A tyrosine stood out at this site, a broad aromatic ring carried on a helix, with leucines and a short loop nearby. It belonged to our target, a LysR family transcriptional regulator from Pseudomonadota, possibly just one domain of it. The binder was a nanobody, numbered here sequentially along its chain. Every structure and outcome was a computed prediction, and none was checked at the bench.

The target sequence was: MKMDPDWDLYRSFLAVLDEGSLSGAARALGLAQPTIGRHVDALEQALGLELFTRSQHGLAPTDAALELRPYAQSL

The starting nanobody was: QVQLQESGGGLVQPGGSLRLSCAASGSISDFESTGWYRQPPGKQREWVATIIGEDFLIYADSVKGRFAISRDNAKNTVYLQMNDLKPEDTAVYYCNAVANGVLSWGQGTQVTVSS

Backbone model:
């Protein structure tokens, strides 16, 4: 990923962190849920990081996601 | 497409230090991200530390305060300084990098922390 960023990716990422789900992020941002999913996937590929995992209780942030939050917020 | 080669692993006593190096086949100044992962024996690979862009550094909780990631653009090398090593730090350590949207991995270097 270029560092002249796609704000949409980081915005979707932050919304998923805040809402705890792709659907919650989609509602919060007024976007389709598949779009939120694609943004998270694109961000993971761009950074070489896993940001969310599936658990038996749904979507969980990784340590990397929690550490990335301040960077994403500063954009 | 970028080739990465780790070095600097070895056997060290608890409390000791090692510095790992990750030499890149080309310029690292344009890496979108670069970092270190490790795979402990019998476990899945886990994230250790990442530099995002030029100078935003993030670390896994288990290594904060003990490990430091850095880069030397003139030498096209990324480093992991590991201090106060513990037996649970025993793993194969891998570097990776994203350059021009392409993720590349090194081959790994073994770190063993044992009395």
């Amino acid at each position: 990923m270029k560092m002249d960023p796609d704000w949409d990716l980081y915005r979707s990422f932050l919304a998923v962190l805040d809402e705890g789900s792709l659907s919650g992020a989609a509602r919060a941002l007024g976007l389709a849920q598949p779009t939120i999913g694609r943004h998270v996937d694109a961000l993971e590929q761009a950074l070489g990081l896993e940001l969310f995992t599936r658990s038996q209780h749904g979507l969980a942030p990784t340590d990397a996601a929690l550490e990335l939050r301040p960077y994403a917020q500063s954009l | 497409q970028v080739q990465l080669q780790e070095s600097g692993g070895g056997l060290v006593q608890p409390g000791g230090s090692l510095r790992l190096s990750c030499a890149a086949s080309g310029s690292i100044s344009d890496f979108e991200s670069t970092g270190w992962y490790r795979q402990p024996p019998g476990k899945q690979r886990e994230w250790v530390a990442t530099i995002i862009g030029e100078d935003f550094l993030i670390y896994a909780d288990s290594v904060k305060g003990r490990f430091a990631i850095s880069r030397d653009n003139a030498k096209n090398t990324v480093y992991l300084q590991m201090n106060d090593l513990k037996p649970e730090d025993t793993a194969v350590y891998y570097c990776n990098a994203v350059a021009n949207g392409v993720l590349s991995w090194g081959q790994g270097t073994q770190v063993t922390v044992s009395s």

That tyrosine was Tyr71, and the binder's CDR2 met it with Ile52 and Phe56. Framework Trp47 lay across the target's Leu49, Asp63, Ala64 and Glu67, and framework Lys64 formed a salt bridge with Glu67. The binder's Ser33 and Tyr37 hydrogen-bonded to the target backbone at Leu47 and Gly48, respectively. Each trial altered the template, meaning the best design so far.

In the first trial, with glycine in place of Asn100 and glutamate in place of Val102, the modelled complex seemed about as tightly bound. Neither CDR3 position touched the target consistently, before or after, which probably explained why even a new charge mattered little. The template stayed.

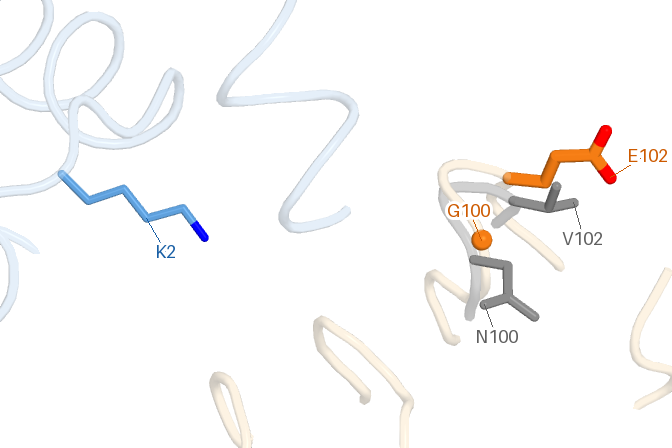
Glycine in place of Asn100 and glutamate in place of Val102 near the target's Lys2, with old side chains gray, new ones orange and target residues blue. The close-ups each come from a single predicted structure, whose polar contacts are dashed; the discussion ignores those that don't recur across predictions.

With alanine in place of Thr50 and valine in place of Ile58, both in CDR2, the predicted hold on the target loosened. Position 50 still only grazed the target's Leu49, and valine still rested on Glu67. Hydrogen bonds appeared elsewhere, so the contacts offered no clear explanation, though smaller side chains may have filled the space less well.

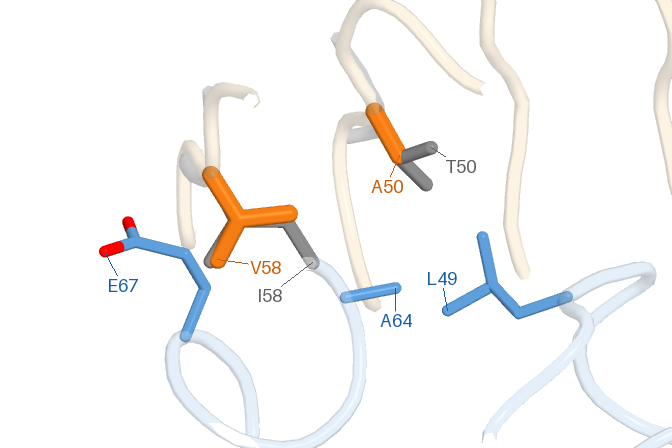
Alanine in place of Thr50 and valine in place of Ile58, with the target's Leu49, Ala64 and Glu67.

With proline in place of Ile52 and isoleucine in place of Phe56, the binder was predicted to grip worse. Isoleucine kept the contact with the target's Tyr71, but proline left that ring for Leu68, and the binder's Val98 lost the target's Leu47. Proline restricts the backbone and might have reshaped CDR2, but the paired substitutions could not be judged separately.

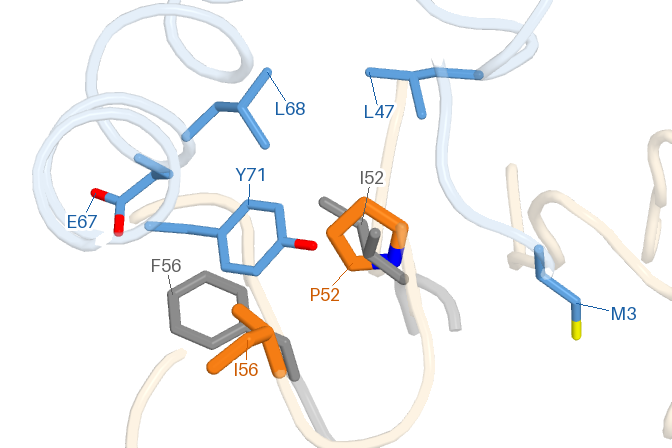
Proline in place of Ile52 and isoleucine in place of Phe56, with the target's Leu47, Leu68 and Tyr71.

Next came tyrosine in place of Glu32 and isoleucine in place of Leu57, and predicted binding was much like the template's. In CDR1, the glutamate had only brushed the target, whereas tyrosine lay against its Asp4, Pro5 and Leu47 and hydrogen-bonded to Tyr10 and Tyr71. Position 57 stayed out of steady contact. The richer set of contacts brought no evident benefit, and neither substitution was kept.

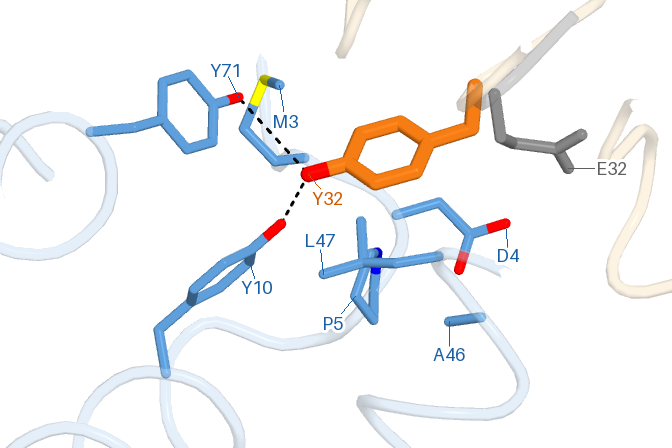
Tyrosine in place of Glu32, with the target's Asp4, Pro5, Tyr10, Leu47 and Tyr71.

With isoleucine in place of Phe56 and valine in place of Tyr59, the modelled complex seemed more tightly bound. Isoleucine took over the contact with the target's Tyr71, while position 59 remained at the fringe of Glu67. The binder's Asp61 no longer sat close to the target's Asp63, perhaps easing repulsion, but that had also happened in the weaker proline variant. Ile52 lost Tyr71 as well, so the contacts did not readily explain the gain. Both substitutions entered the template.

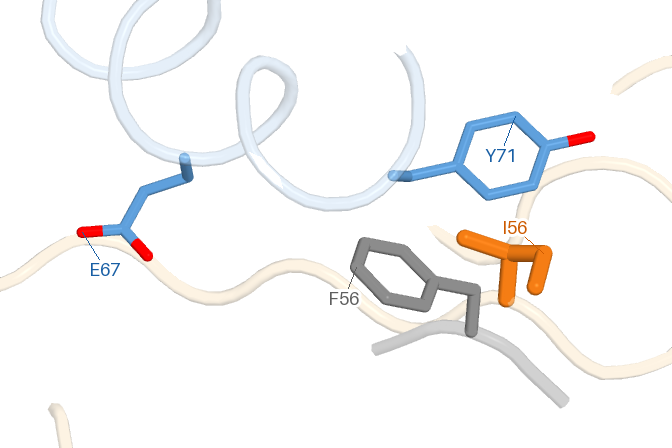
Isoleucine in place of Phe56, with the target's Glu67 and Tyr71.

With leucine in place of Ile56 and tyrosine in place of Ile58, the predicted hold loosened sharply. The isoleucines had covered a strip of target helix, 56 on Tyr71 and 58 on Glu67 and Leu68. The variant could not be placed reliably, so I can only suggest that a bulky ring or a differently branched chain spoiled that fit.

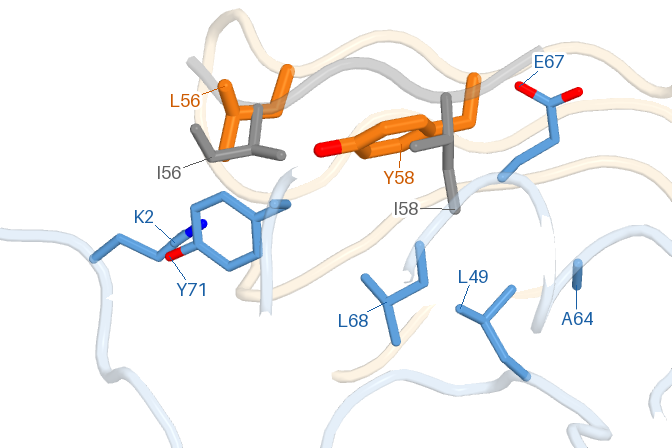
Leucine in place of Ile56 and tyrosine in place of Ile58, with the target's Glu67, Leu68 and Tyr71.

With glutamate in place of Ile52 and valine in place of Ile56, the computed grip was worse. The isoleucines had rested on the target's Leu47 and Tyr71. Now the binder sat differently, with glutamate hydrogen-bonded to the target's Thr35 and salt-bridged to Arg38, and valine without a lasting partner. A charge was plausibly ill suited to the original nonpolar patch.

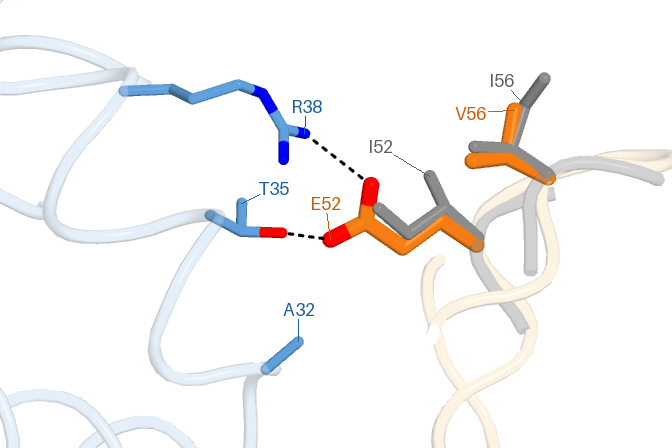
Glutamate in place of Ile52 and valine in place of Ile56, with the old binder laid onto the new pose beside the target's Thr35 and Arg38.

Tyrosine in place of Ser33, together with valine in place of Ile52, was predicted to bind far more loosely. Both original residues had touched the target's Leu47, and serine had also hydrogen-bonded to its backbone. No dependable arrangement emerged. Tyrosine may have been too large for so close an approach, while valine offered less nonpolar surface.

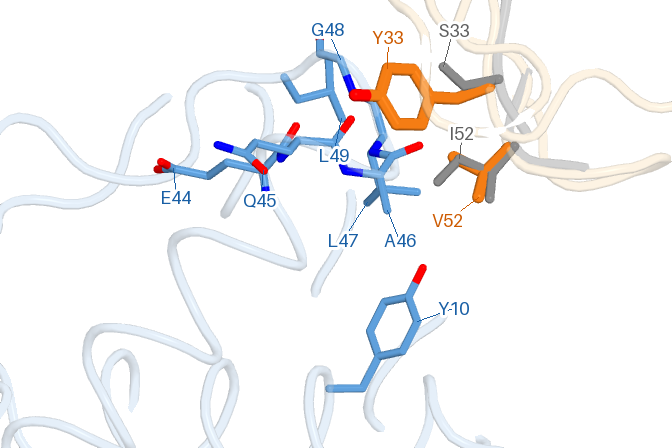
Tyrosine in place of Ser33 and valine in place of Ile52, laid onto the template's pose near the target's Ala46, Leu47 and Gly48.

With methionine in place of Ile52 and tyrosine in place of Ile56, the modelled complex seemed far more loosely bound. Yet methionine reached beyond the target's Leu47 to Leu68 and Tyr71, and the new tyrosine stayed on Tyr71. The contacts did not account for the drop, although these longer side chains may have fitted less comfortably than compact isoleucines.

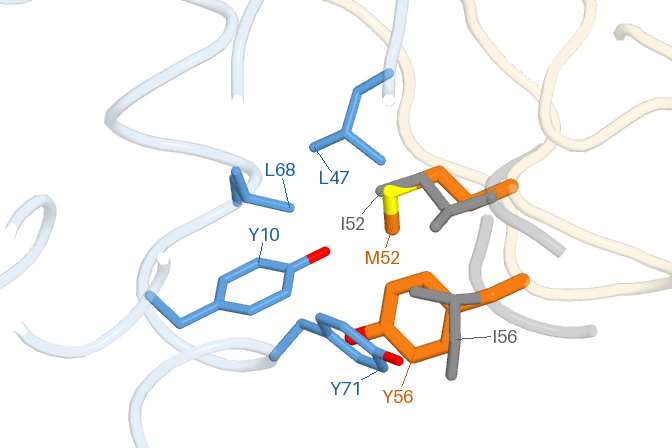
Methionine in place of Ile52 and tyrosine in place of Ile56, with the target's Leu47, Leu68 and Tyr71.

With threonine in place of Val59 and threonine in place of Val98, the predicted hold tightened. Position 59 still just skimmed the target's Glu67. In CDR3, Val98 had simply leaned on the target's Ala46; threonine kept that contact and hydrogen-bonded to the backbone of Gln45 and Ala46. Threonine is shaped like valine but has a hydroxyl, which suits exposed backbone at a helix end.

The binder's Ser33 and Tyr37 also gained hydrogen bonds to the target backbone, at Ala46 and Glu50 respectively, and Ile52 regained Tyr71. Position 98 looked the likelier cause, though it was not changed alone. Both threonines joined the template.

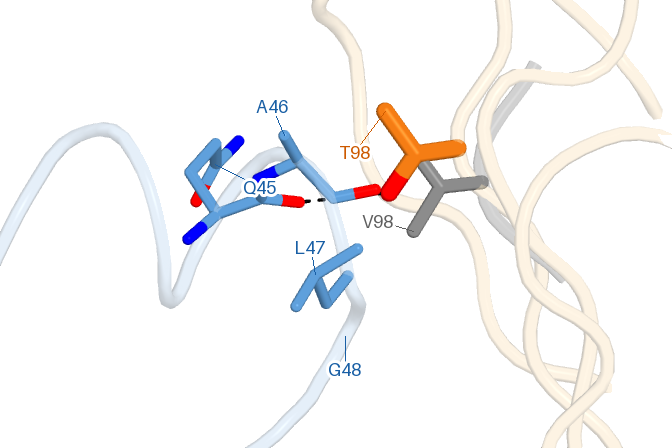
Threonine in place of Val98, with the target's Gln45, Ala46, Leu47 and Gly48.

With proline in place of Ile58 and tyrosine in place of Leu103, the binder was predicted to grip far worse. In CDR3, tyrosine kept leucine's contact with the target's Gly48 and added a hydrogen bond to its backbone, while framework Arg45 gained a salt bridge to the target's Glu50. But proline lost the target's Leu68, and Ile56 came off Tyr71. The weakened packing along that helix may have outweighed the polar gains.

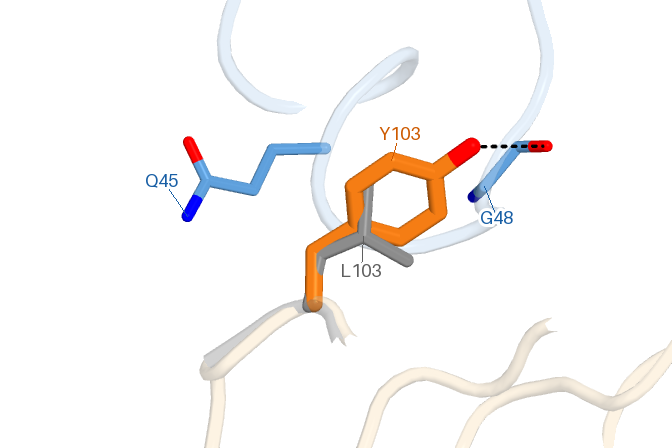
Tyrosine in place of Leu103, with the target's Gln45 and Gly48.

For threonine in place of Ser33 and lysine in place of Thr50, the prediction was much looser binding, with no trustworthy placement. Serine had bonded to the target backbone at Ala46 and Leu47, and Thr50 had sat just within reach of Leu47 and Leu49. An extra methyl at 33 could have crowded the backbone, or lysine could have put a charge among leucines.

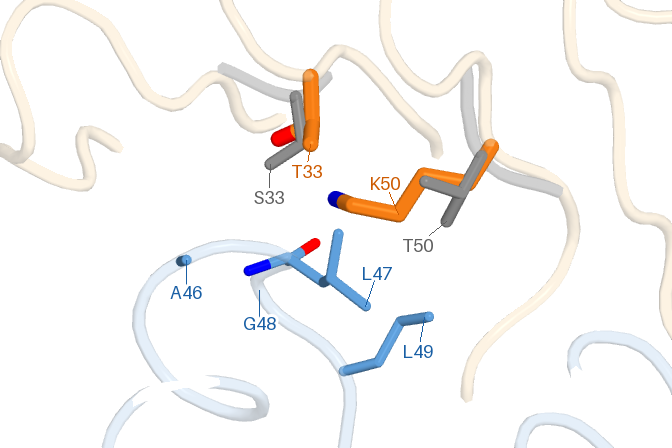
Threonine in place of Ser33 and lysine in place of Thr50, with the target's Ala46, Leu47 and Leu49.

With tyrosine in place of Asp30 and aspartate in place of Ile58, the modelled complex seemed far looser, and its geometry was uncertain. Asp30, in CDR1, had made no regular contact, whereas Ile58 had lain on the target's Glu67 and Leu68. I suspected the new aspartate, which would give up nonpolar packing and bring negative charge beside a glutamate.

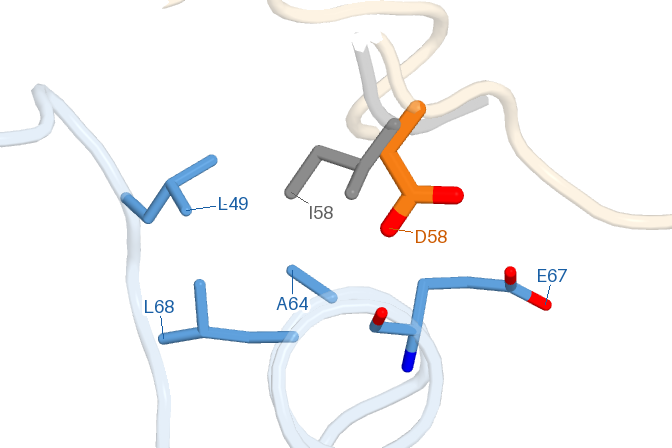
Aspartate in place of Ile58, laid onto the template's pose near the target's Glu67 and Leu68.

With aspartate in place of Glu32 and asparagine in place of Ser33, the computed hold loosened. The shorter acid lost a faint contact with the target's Ala46. Asparagine still touched Leu47 and bonded to the Ala46 backbone, but lacked serine's bond to Leu47, and the binder's Gly101 lost its backbone bond to the target's Gln45. A larger polar group may have disturbed this closely spaced network.

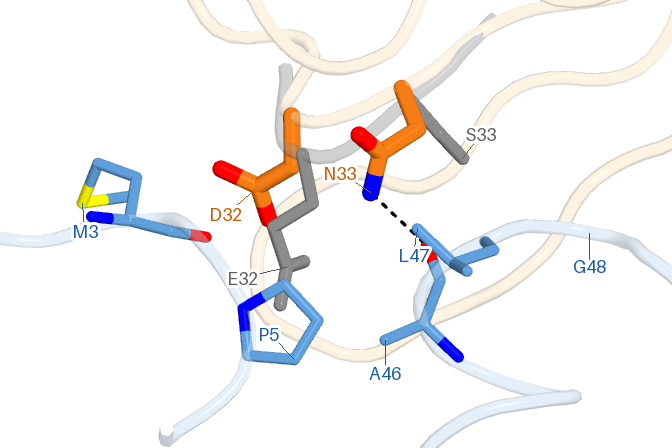
Aspartate in place of Glu32 and asparagine in place of Ser33, with the target's Ala46, Leu47 and Gly48.

With serine in place of Ile52 and histidine in place of Leu103, the predicted grip was far worse, and the binder found no convincing position. Ile52 had spanned the target's Leu47 and Tyr71, and Leu103 had covered Gly48. Both replacements were more polar, so lost hydrophobic contact was a reasonable guess.

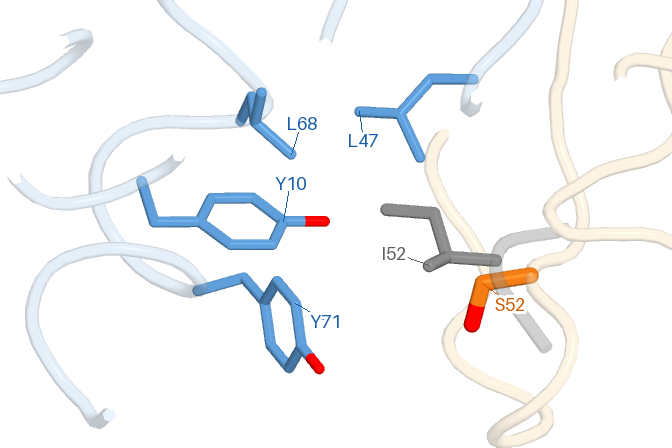
Serine in place of Ile52, laid onto the template's pose near the target's Leu47 and Tyr71.

Lysine in place of Thr50, now with aspartate in place of Thr59, was expected to bind far more loosely, again without a reliable structure. The threonines had only lightly touched the target, 50 at Leu47 and Leu49, and 59 at Glu67. Lysine had now appeared in two such variants, but never alone, and aspartate near Glu67 could also have hurt.

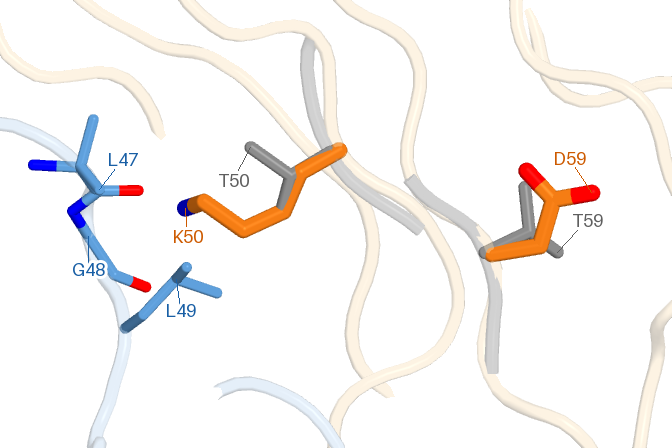
Lysine in place of Thr50 and aspartate in place of Thr59, laid onto the template's pose near the target's Leu47, Gly48 and Leu49.

With proline in place of Thr59 and phenylalanine in place of Leu103, the modelled complex seemed much more loosely bound. Each kept its predecessor's contact, marginally with the target's Glu67 and directly with Gly48. However, the binder's Tyr37 and Asn96 lost their hydrogen bonds to the target backbone at Glu50 and Gly48. Either the stiff proline or the larger ring might have shifted the binder against that loop.

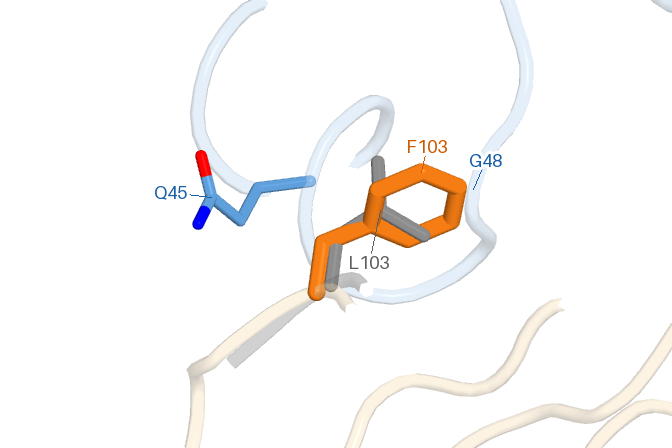
Phenylalanine in place of Leu103, with the target's Gln45 and Gly48.

With phenylalanine in place of Ile56 and valine in place of Thr98, both starting residues, the predicted hold loosened greatly. Phenylalanine still met the target's Tyr71, and valine touched Ala46 and Leu47, but the hydroxyl's bonds to Gln45 and Ala46 were gone. The binder's Ser33 and Tyr37 lost their bonds to Ala46 and Glu50, and Ile58 lost Leu68. Thr59 was still present, so Ile56, Thr98 or both evidently mattered.

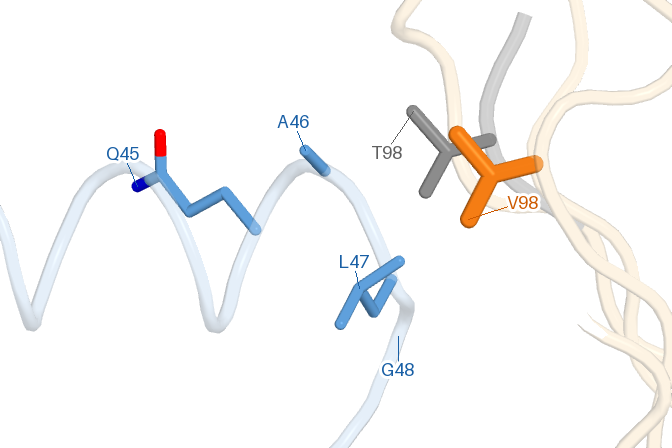
Valine in place of Thr98, with the target's Gln45, Ala46 and Leu47.

The best design overall therefore carried isoleucine in place of Phe56, threonine in place of Tyr59 and threonine in place of Val98. It was predicted to bind far better than the start, with a confidently modelled interface.

Its sequence was: QVQLQESGGGLVQPGGSLRLSCAASGSISDFESTGWYRQPPGKQREWVATIIGEDILITADSVKGRFAISRDNAKNTVYLQMNDLKPEDTAVYYCNATANGVLSWGQGTQVTVSS

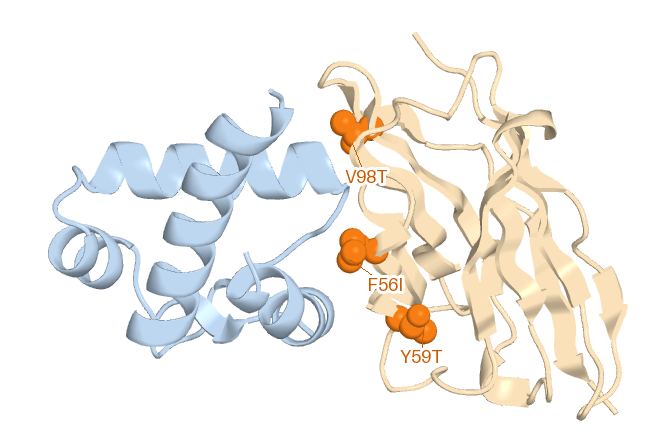
The whole final complex, with the target pale blue, the binder pale orange and the side chains that differ from the start as orange spheres.

So what did this target want? Along its backbone from Gln45 to Glu50, the predictions favored well-placed hydrogen-bonding partners: small hydroxyl side chains at binder positions 33 and 98, supported by Tyr37, Asn96 and the backbone of Gly101. Against the target's Leu47, Glu67, Leu68 and Tyr71, they favored compact, branched, nonpolar side chains, namely isoleucines at 52, 56 and 58. Leucine at 103 covered the target's Gly48. Framework Trp47 and Lys64 supplied packing and a salt bridge, though neither was ever varied.

Since substitutions always came in pairs, the warnings were less certain for any single position. The predictions argued against anything larger than serine at 33, lysine at 50, charge or proline at 52 and 58, rings at 103, and acids near the target's Glu67. Above all, they favored keeping the backbone hydrogen bonds and the snug isoleucine packing together over simply adding contacts.